Changing a minibinder for SicP, one residue at a time

The target is the chaperone SicP from Burkholderia.

Target sequence: MTPPGRTVTTGTTITTNREPHAMTLPSECLAALAERIRLPLEFDEHGQCFLLLDAKLMISVRSVDDALILYGMLGEFPEYASAAFCKRVLAATLDVSEAGGGIGYDEDTGALMLIERVPMARFGAGASAFVDVFDAFSSRLEHLLVAFEDACASDAQWRVQATGGRHRAEIIS

Starting minibinder sequence: MREFIAFNLKEDDGKIKVYSVSNKAEISPVRPSDEGRFRVTLTYRDEDGEERKVEIIAFRLKDRDGGPIYLFPPDPKDLN

Modelled complex:
């Protein structure tokens, strides 16, 4: 007898088939990374796995539908950012969008992060290619983190010089 | 050559618990310090058996479906 129709047949059925015995392609990708770094990795009940690299690069791997989403933490958006600083962030967005990513801002926390969506269709050659994607993302995150810190320092220096000192050397343009 | 620490988050009755799927970490729960931020202290043993401690500030995004939790590396200002 068919189960009663109270179930959709159901996202439950699909979830069950994916979870118990068949590794999904996202799980195969995570396993390839796990083998590379010699650490067991798995997605939690929210589809997330967190990685802290060298005690400074925070990366989250999230499984959503047939994609992986990589999140890399850049830092807090400066409270008194200049328009020039904001334009530098927008310009960086153009560069990362060519890789399929973006830079996100969370208004509640002020967090700025690198984001890349990785559709599973890209892995026709196999899940091990995800390791190269992850390595490229972590390298990009590391470079952006340095650039972000430099931009914040430069922005703070201009604010201090523009407001606190009326020296002719500081009034350049 | 790059050092990795892996972990997962679990929500149980509104409390966030941290656990590790690797055998290199021991994880302590932390109380949230504010609406979107909380302190996580990781105590783990590295491959040489040395006990290590790292503190990070975790962010919880408030979105439509409970979204992912993003974590910063430790920042002395945010740790105390």
């Amino acid at each position: 007898m068919t189960p009663p129709g109270r179930t959709v047949t159901t996202g439950t059925t699909i979830t069950t088939n994916r979870e118990p015995h068949a590794m999904t392609l996202p799980s195969e990708c995570l396993a390839a990374l796990a083998e590379r770094i010699r650490l067991p990795l798995e997605f939690d009940e929210h589809g997330q796995c967190f990685l802290l690299l060298d005690a400074k690069l925070m990366i989250s791997v999230r499984s959503v539908d047939d994609a992986l989403i990589l999140y890399g933490m850049l830092g807090e958006f400066p409270e008194y950012a200049s328009a020039a600083f904001c334009k530098r962030v927008l310009a960086a967005t153009l560069d990362v969008s060519e890789a399929g990513g973006g830079i996100g801002y969370d208004e509640d926390t002020g967090a700025l992060m690198l984001i890349e969506r990785v559709p599973m269709a890209r892995f026709g050659a196999g899940a091990s290619a995800f390791v190269d994607v992850f390595d490229a993302f972590s390298s990009r995150l590391e470079h952006l983190l340095v650039a972000f810190e430099d931009a914040c320092a430069s922005d703070a220096q201009w604010r201090v010089q523009a407001t606190g000192g009326r020296h002719r050397a500081e009034i350049i343009s | 050559m790059r050092e990795f620490i892996a972990f997962n988050l679990k929500e149980d009755d509104g409390k966030i618990k941290v656990y590790s799927v690797s055998n290199k970490a021991e994880i302590s729960p932390v109380r949230p310090s504010d609406e979107g931020r909380f302190r996580v202290t990781l105590t783990y043993r590295d491959e040489d058996g040395e006990e290590r401690k790292v503190e990070i500030i975790a962010f919880r995004l408030k979105d439509r479906d409970g979204g992912p939790i993003y974590l910063f590396p430790p920042d002395p200002k945010d740790l105390n």

All structures and outcomes here are computed predictions, not laboratory measurements.

Q: The binder's Asn8, on its first strand, hydrogen-bonds to the target backbone at Glu42 and Gln48 and rests against Asp44. What does Asn8His do?

A: It ties with the starting design, our baseline. Histidine lies against the target's Glu42 and keeps that backbone bond, though not the one to Gln48. Retaining one polar anchor may be enough.

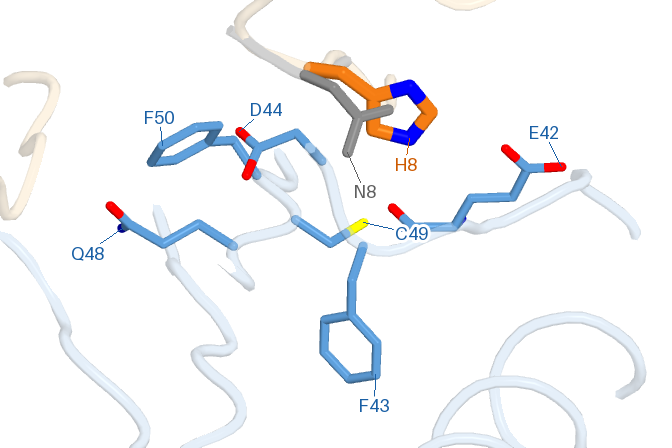
Asn8His near the target's Glu42, Asp44 and Gln48, with the old side chain in gray, the new one in orange and target residues in blue. Only one of the repeated predictions is pictured each time, with dashes for its possible hydrogen bonds; the text follows the consensus of the predictions, so the two can differ.

Q: On the same binder strand, Ala6 only grazes the target's Leu41, Phe50 and Leu51. How does Ala6Lys fare?

A: The mutant is inferior by the score. Lysine reaches the target's Leu39, Leu41, Cys49 and Leu51, but the binder's Asn8 loses its hydrogen bonds. A long, charged side chain probably fits this hydrophobic patch poorly and disturbs its neighbor.

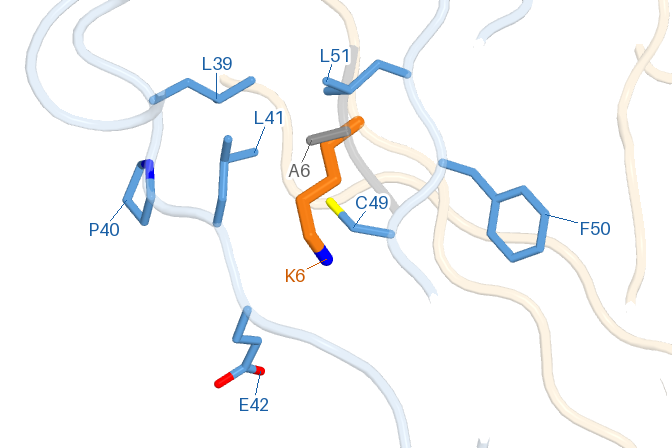
Ala6Lys among the target's Leu39, Leu41, Cys49 and Leu51.

Q: Val21, in a binder loop, touches the target's Glu42. What about Val21Tyr?

A: Predicted binding is about the same. Tyrosine covers the target's Pro40 and Glu42 and hydrogen-bonds to the latter, while the binder's Lys24 leaves the target's Leu39. There seems to be room for a ring, but no net reward.

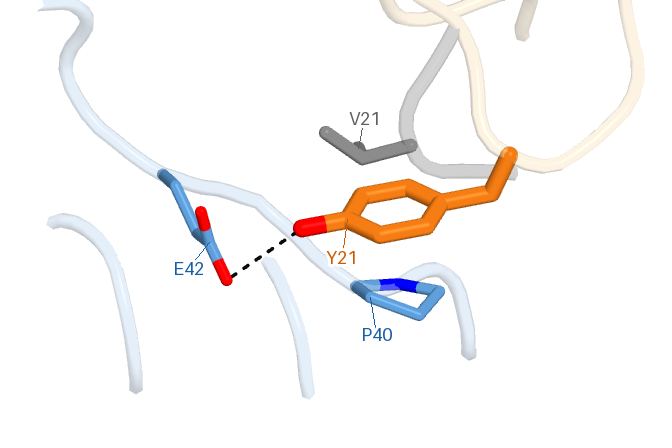
Val21Tyr beside the target's Pro40 and Glu42, with the old binder superimposed on the new pose.

Q: Tyr70, on the binder's sixth strand, sits against the target's Tyr71, Met73 and Met113. What follows from Tyr70Asp?

A: The change is predicted to diminish binding. Aspartate finds no lasting contact, and the binder's Ile69 loses its backbone bond to the target's Gln48. A short, charged group is probably a poor cover for this aromatic and methionine surface.

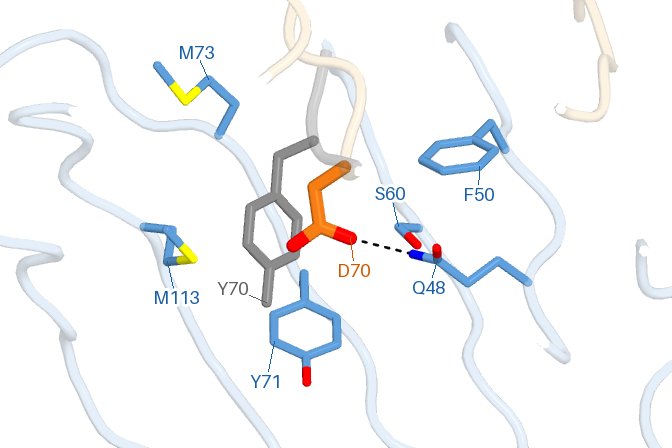
Tyr70Asp facing the target's Tyr71, Met73 and Met113.

Q: The binder's loop residue Lys24 leans on the target's Leu39. Does Lys24Leu make a difference?

A: The mutant comes out level with the baseline. The new leucine makes no consistent contact with the target, which suggests that the original one matters little.

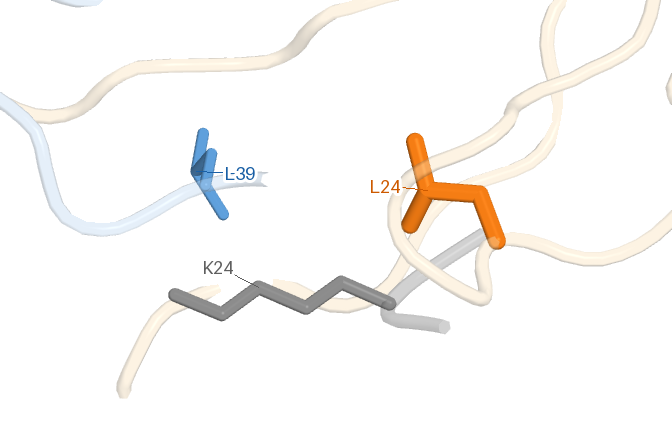
Lys24Leu near the target's Leu39.

Q: Arg37, on the binder's fourth strand, forms a salt bridge with the target's Glu76. What happens with Arg37Lys?

A: This mutant is far superior by the score and becomes the baseline. Lysine keeps the salt bridge. Elsewhere, the binder's Tyr19 gains a hydrogen bond to the target's Glu42, and the binder's Val21 and Leu61 meet the target's Pro40 and Met113, respectively, while a few other contacts lapse. The binder may settle slightly differently, but the local contacts do not explain so large a gain.

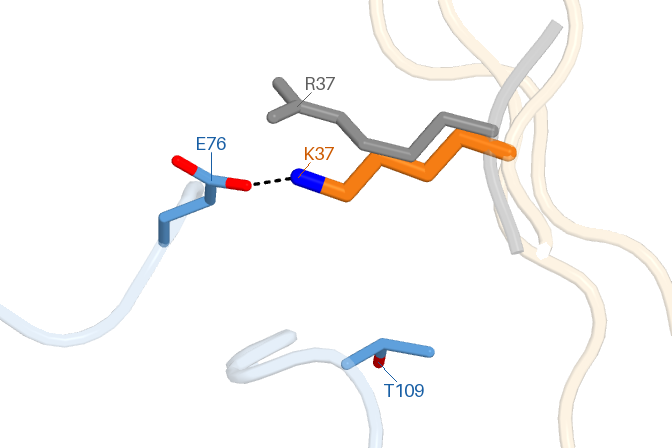
Arg37Lys with the target's Glu76 and Thr109.

Q: The binder's Arg2 lies along the target's Leu53 and Asp54 and forms salt bridges with Asp54 and Glu142. How does Arg2Gln compare with the baseline, which now carries Lys37?

A: It is predicted to diminish binding sharply. Glutamine still touches the target's Asp54, but both salt bridges and the Leu53 contact are gone. This acidic corner appears to want a long, positive side chain.

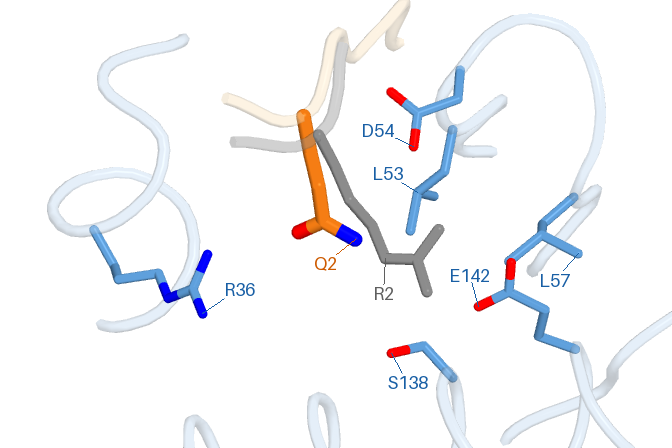
Arg2Gln near the target's Leu53, Asp54 and Glu142.

Q: The binder's Asn8 still bonds to the target backbone at Glu42 and Gln48. What is the effect of Asn8Val?

A: By the score, the mutant is far inferior. Valine touches the target's Glu42 and Asp44, but its side chain cannot hydrogen-bond. Histidine kept one bond and was tolerated, so a polar link to the target backbone is probably what counts.

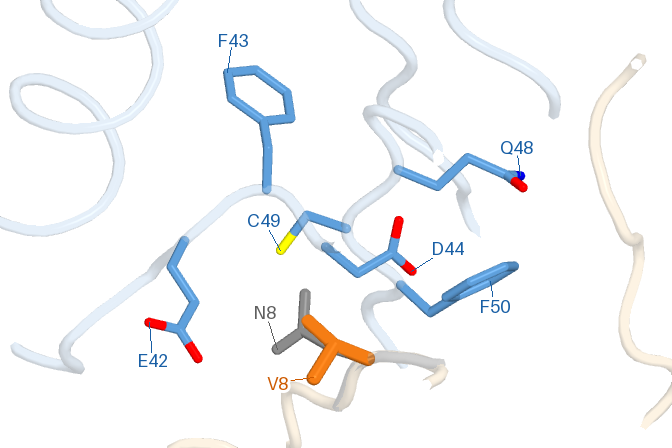
Asn8Val beside the target's Glu42, Asp44 and Gln48.

Q: Lys10, further along the binder's first strand, just brushes the target's Glu45. Where does Lys10Asp land?

A: Far below the baseline in predicted binding. Aspartate puts a negative charge close to the target's Glu45, and repulsion is the likely cause. Even a position with little direct contact can be sensitive to charge.

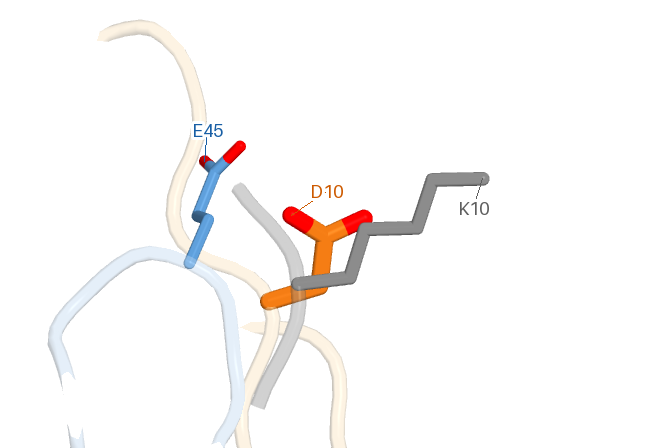
Lys10Asp next to the target's Glu45.

Q: Phe59, on the binder's fifth strand, nestles among the target's Met73, Glu76, Thr109 and Ala111. What does Phe59Tyr bring?

A: The change is predicted to diminish binding greatly. Tyrosine adds a hydrogen bond to the target's Glu76 but loses touch with Ala111. The hydroxyl may shift the ring out of a snug seat, at a cost the new bond cannot repay.

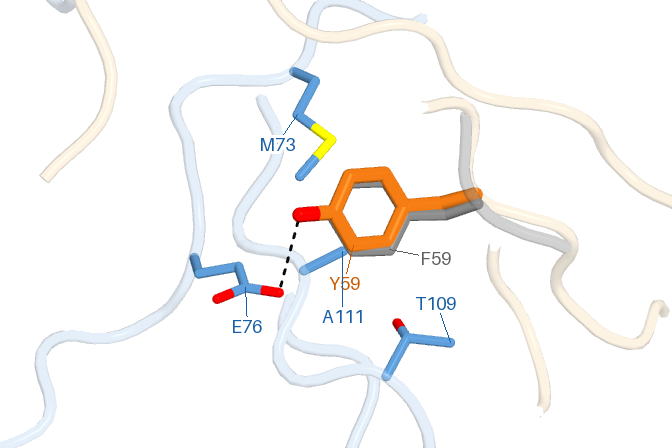
Phe59Tyr among the target's Met73, Glu76, Thr109 and Ala111.

Q: The binder's loop residue Lys77 has no regular partner on the target. Does Lys77Val matter?

A: It does: the mutant is inferior by the score. Valine has no partner either, and the only contact lost is between the binder's Arg2 and the target's Asp54. The contacts offer little explanation.

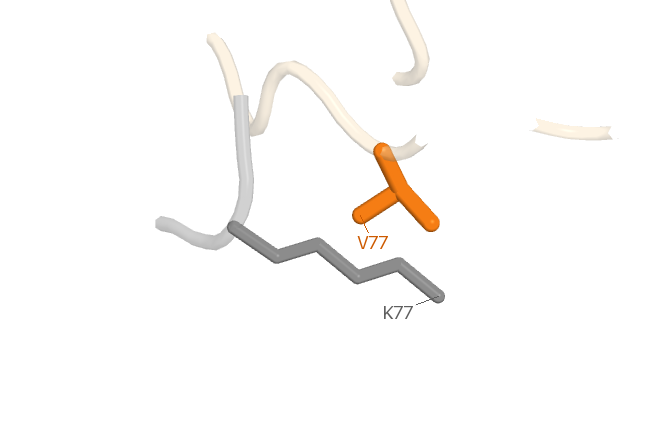
Lys77Val, with the old binder superimposed on the new pose and no target residue near enough to draw.

Q: In this baseline, the binder's Val21 touches both Pro40 and Glu42 of the target. How does Val21Thr do?

A: Predicted binding falls steeply. Threonine stays against the target's Pro40 and hydrogen-bonds to its backbone, but leaves Glu42, and the binder's Glu11 loses its backbone bond to the target's Glu45. Since tyrosine was tolerated, the trouble may be a hydroxyl so near the main chain, replacing nonpolar surface.

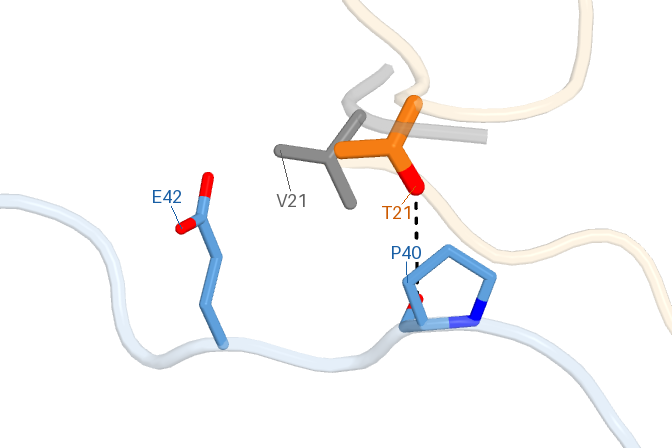
Val21Thr beside the target's Pro40 and Glu42.

Q: Asn8Gly removes the binder side chain that bonds to the target's Glu42 and Gln48 and rests on Asp44. What is the result?

A: The mutant is far inferior by the score, and the prediction cannot place it on the target with confidence. No new contacts can be trusted. Plausibly, glycine both gives up the polar anchor and loosens the strand.

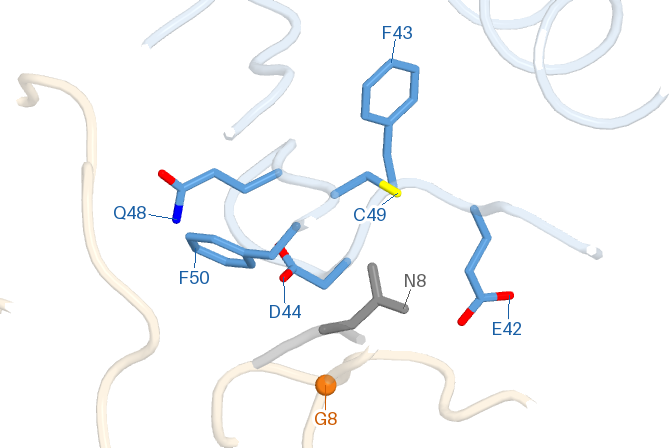
Asn8Gly superimposed on the earlier design's pose, near the target's Glu42, Asp44 and Gln48.

Q: Leu71, on the binder's sixth strand, currently contacts the target's Tyr71 and Met113. What comes of Leu71Phe?

A: The change is predicted to boost binding, and it joins Lys37 in the baseline. Phenylalanine lies against the target's Phe50 and Met58, as leucine did in the starting design. The backbones of the binder's Lys62 and Ile69 gain bonds to the target's Asp106 and Gln48, respectively, though the binder's Tyr70 loses its bond to Gln48. The larger ring probably fills this hydrophobic site better.

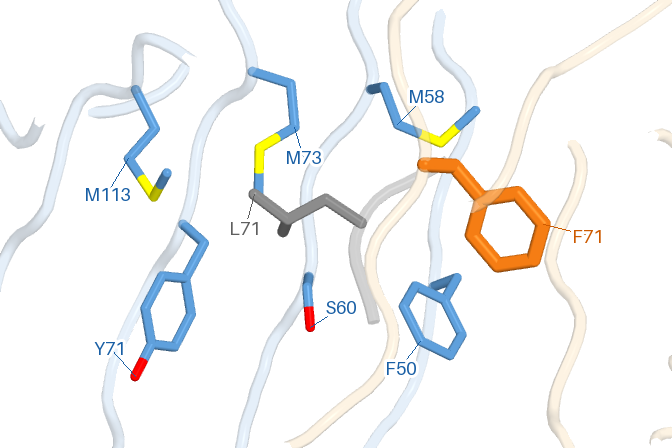
Leu71Phe with the target's Phe50, Met58, Tyr71 and Met113.

Q: Gly36, in a binder loop just before Lys37, makes no sustained contact with the target. What about Gly36Asn?

A: Against the new baseline, it is far inferior by the score. Asparagine makes no sustained contact either, while the binder's Val21 leaves the target's Glu42 and its Ser22 leaves the target's Leu39 and Pro40. The loop may need glycine's backbone freedom, though the contacts cannot establish that.

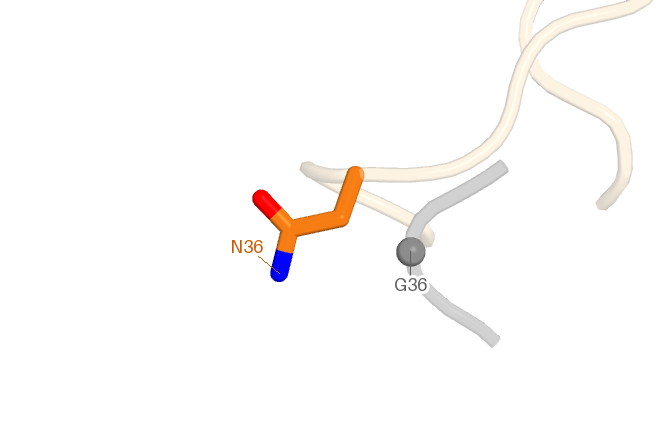
Gly36Asn, with no target residue close enough to draw.

Q: The binder's Val21 still touches the target's Pro40 and Glu42. How does Val21Thr fare with Phe71 present?

A: It is again predicted to diminish binding, plainly but less severely. Threonine bonds to the target's Pro40 backbone and this time stays against Glu42, giving up its nonpolar contact with Pro40. In both settings, the hydrogen bond seems a poor trade for valine's methyl group.

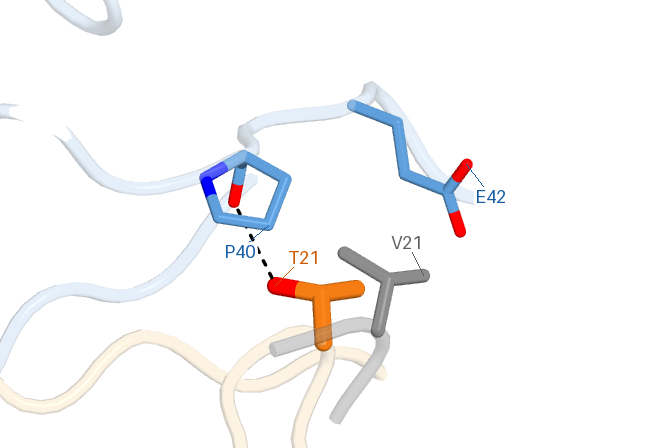
Val21Thr with the target's Pro40 and Glu42.

Q: The binder's loop residue Leu61 rests against the target's Asp106. What does Leu61Lys do?

A: The score puts it far below the baseline. Lysine forms salt bridges with the target's Asp106 and Asp108, but the binder's Lys62 loses its backbone bond to Asp106, and the binder's Phe59 and Tyr70 part from the target's Ala111 and Ser60, respectively. The new charge pairs probably fail to offset the disturbance around them.

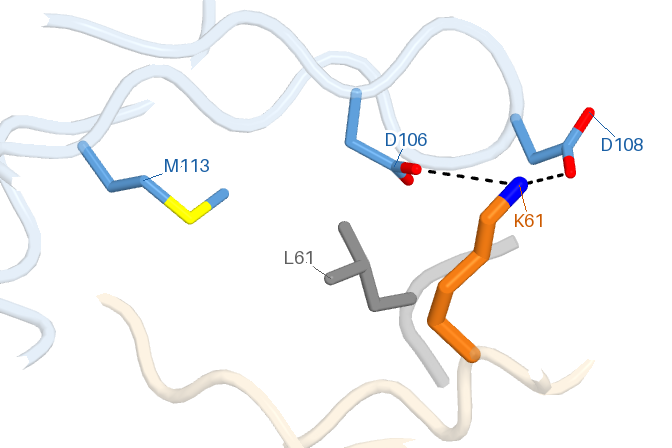
Leu61Lys near the target's Asp106, Asp108 and Met113.

Q: Leu42, on the binder's fourth strand, makes only glancing contact with the target's Leu52. How does Leu42Phe turn out?

A: A large drop in binding is predicted. Phenylalanine establishes no firm contact with the target, although the binder's Ile5 gains one with the target's Leu52. The interface does not explain the drop; the ring may crowd the binder's own fold.

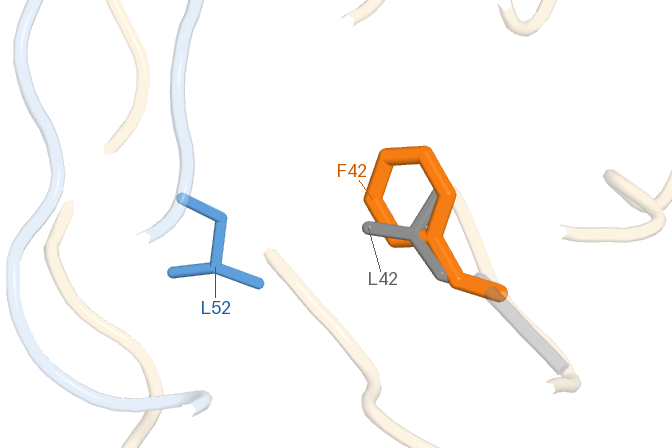
Leu42Phe near the target's Leu52.

The best design overall is Arg37Lys/Leu71Phe. It is far superior to the start by the score, and its interface is predicted with confidence.

Final sequence: MREFIAFNLKEDDGKIKVYSVSNKAEISPVRPSDEGKFRVTLTYRDEDGEERKVEIIAFRLKDRDGGPIYFFPPDPKDLN

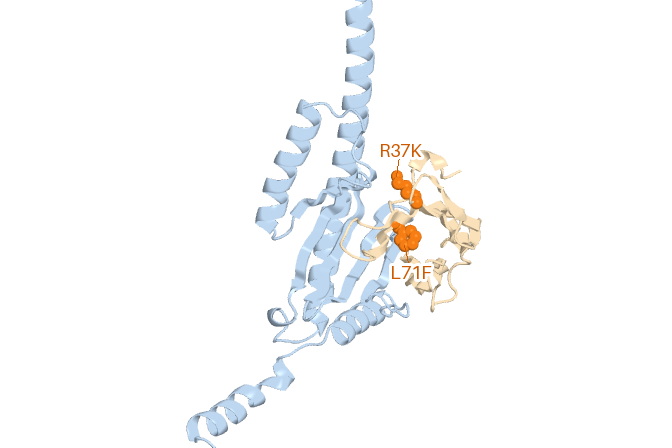
The final complex, with the target in pale blue, the binder in pale orange and the changed side chains, Lys37 and Phe71, as orange spheres.

So what does SicP want from a binder? The predictions favor strand pairing, with the binder's Glu3, Ile5 and Phe7 bonding backbone to backbone with the target's Asp54, Leu52 and Phe50. Along this stretch of the binder, they favor a positive arginine at position 2 for the target's Asp54 and Glu142, alanine over lysine at 6, and a hydrogen-bonding asparagine or histidine at 8.

They also favor aromatic cover for the target's hydrophobic surfaces. The binder's Phe7 and Phe71 share the target's Phe50 and Met58, its Tyr70 covers the target's Tyr71 and Met73, and its Phe59 sits by the target's Thr109 and Ala111. At binder position 37, lysine is the preferred partner for the target's Glu76, while position 21 accepts valine or tyrosine and position 24 looks forgiving.

The predictions argue against a negative charge at binder positions 10 and 70, and against buying polar contacts at the expense of nonpolar fit, as with Thr21, Tyr59 and Lys61. They also favor keeping the binder's Gly36, Leu42 and Lys77, where the changes tried are costly despite little or no contact with the target.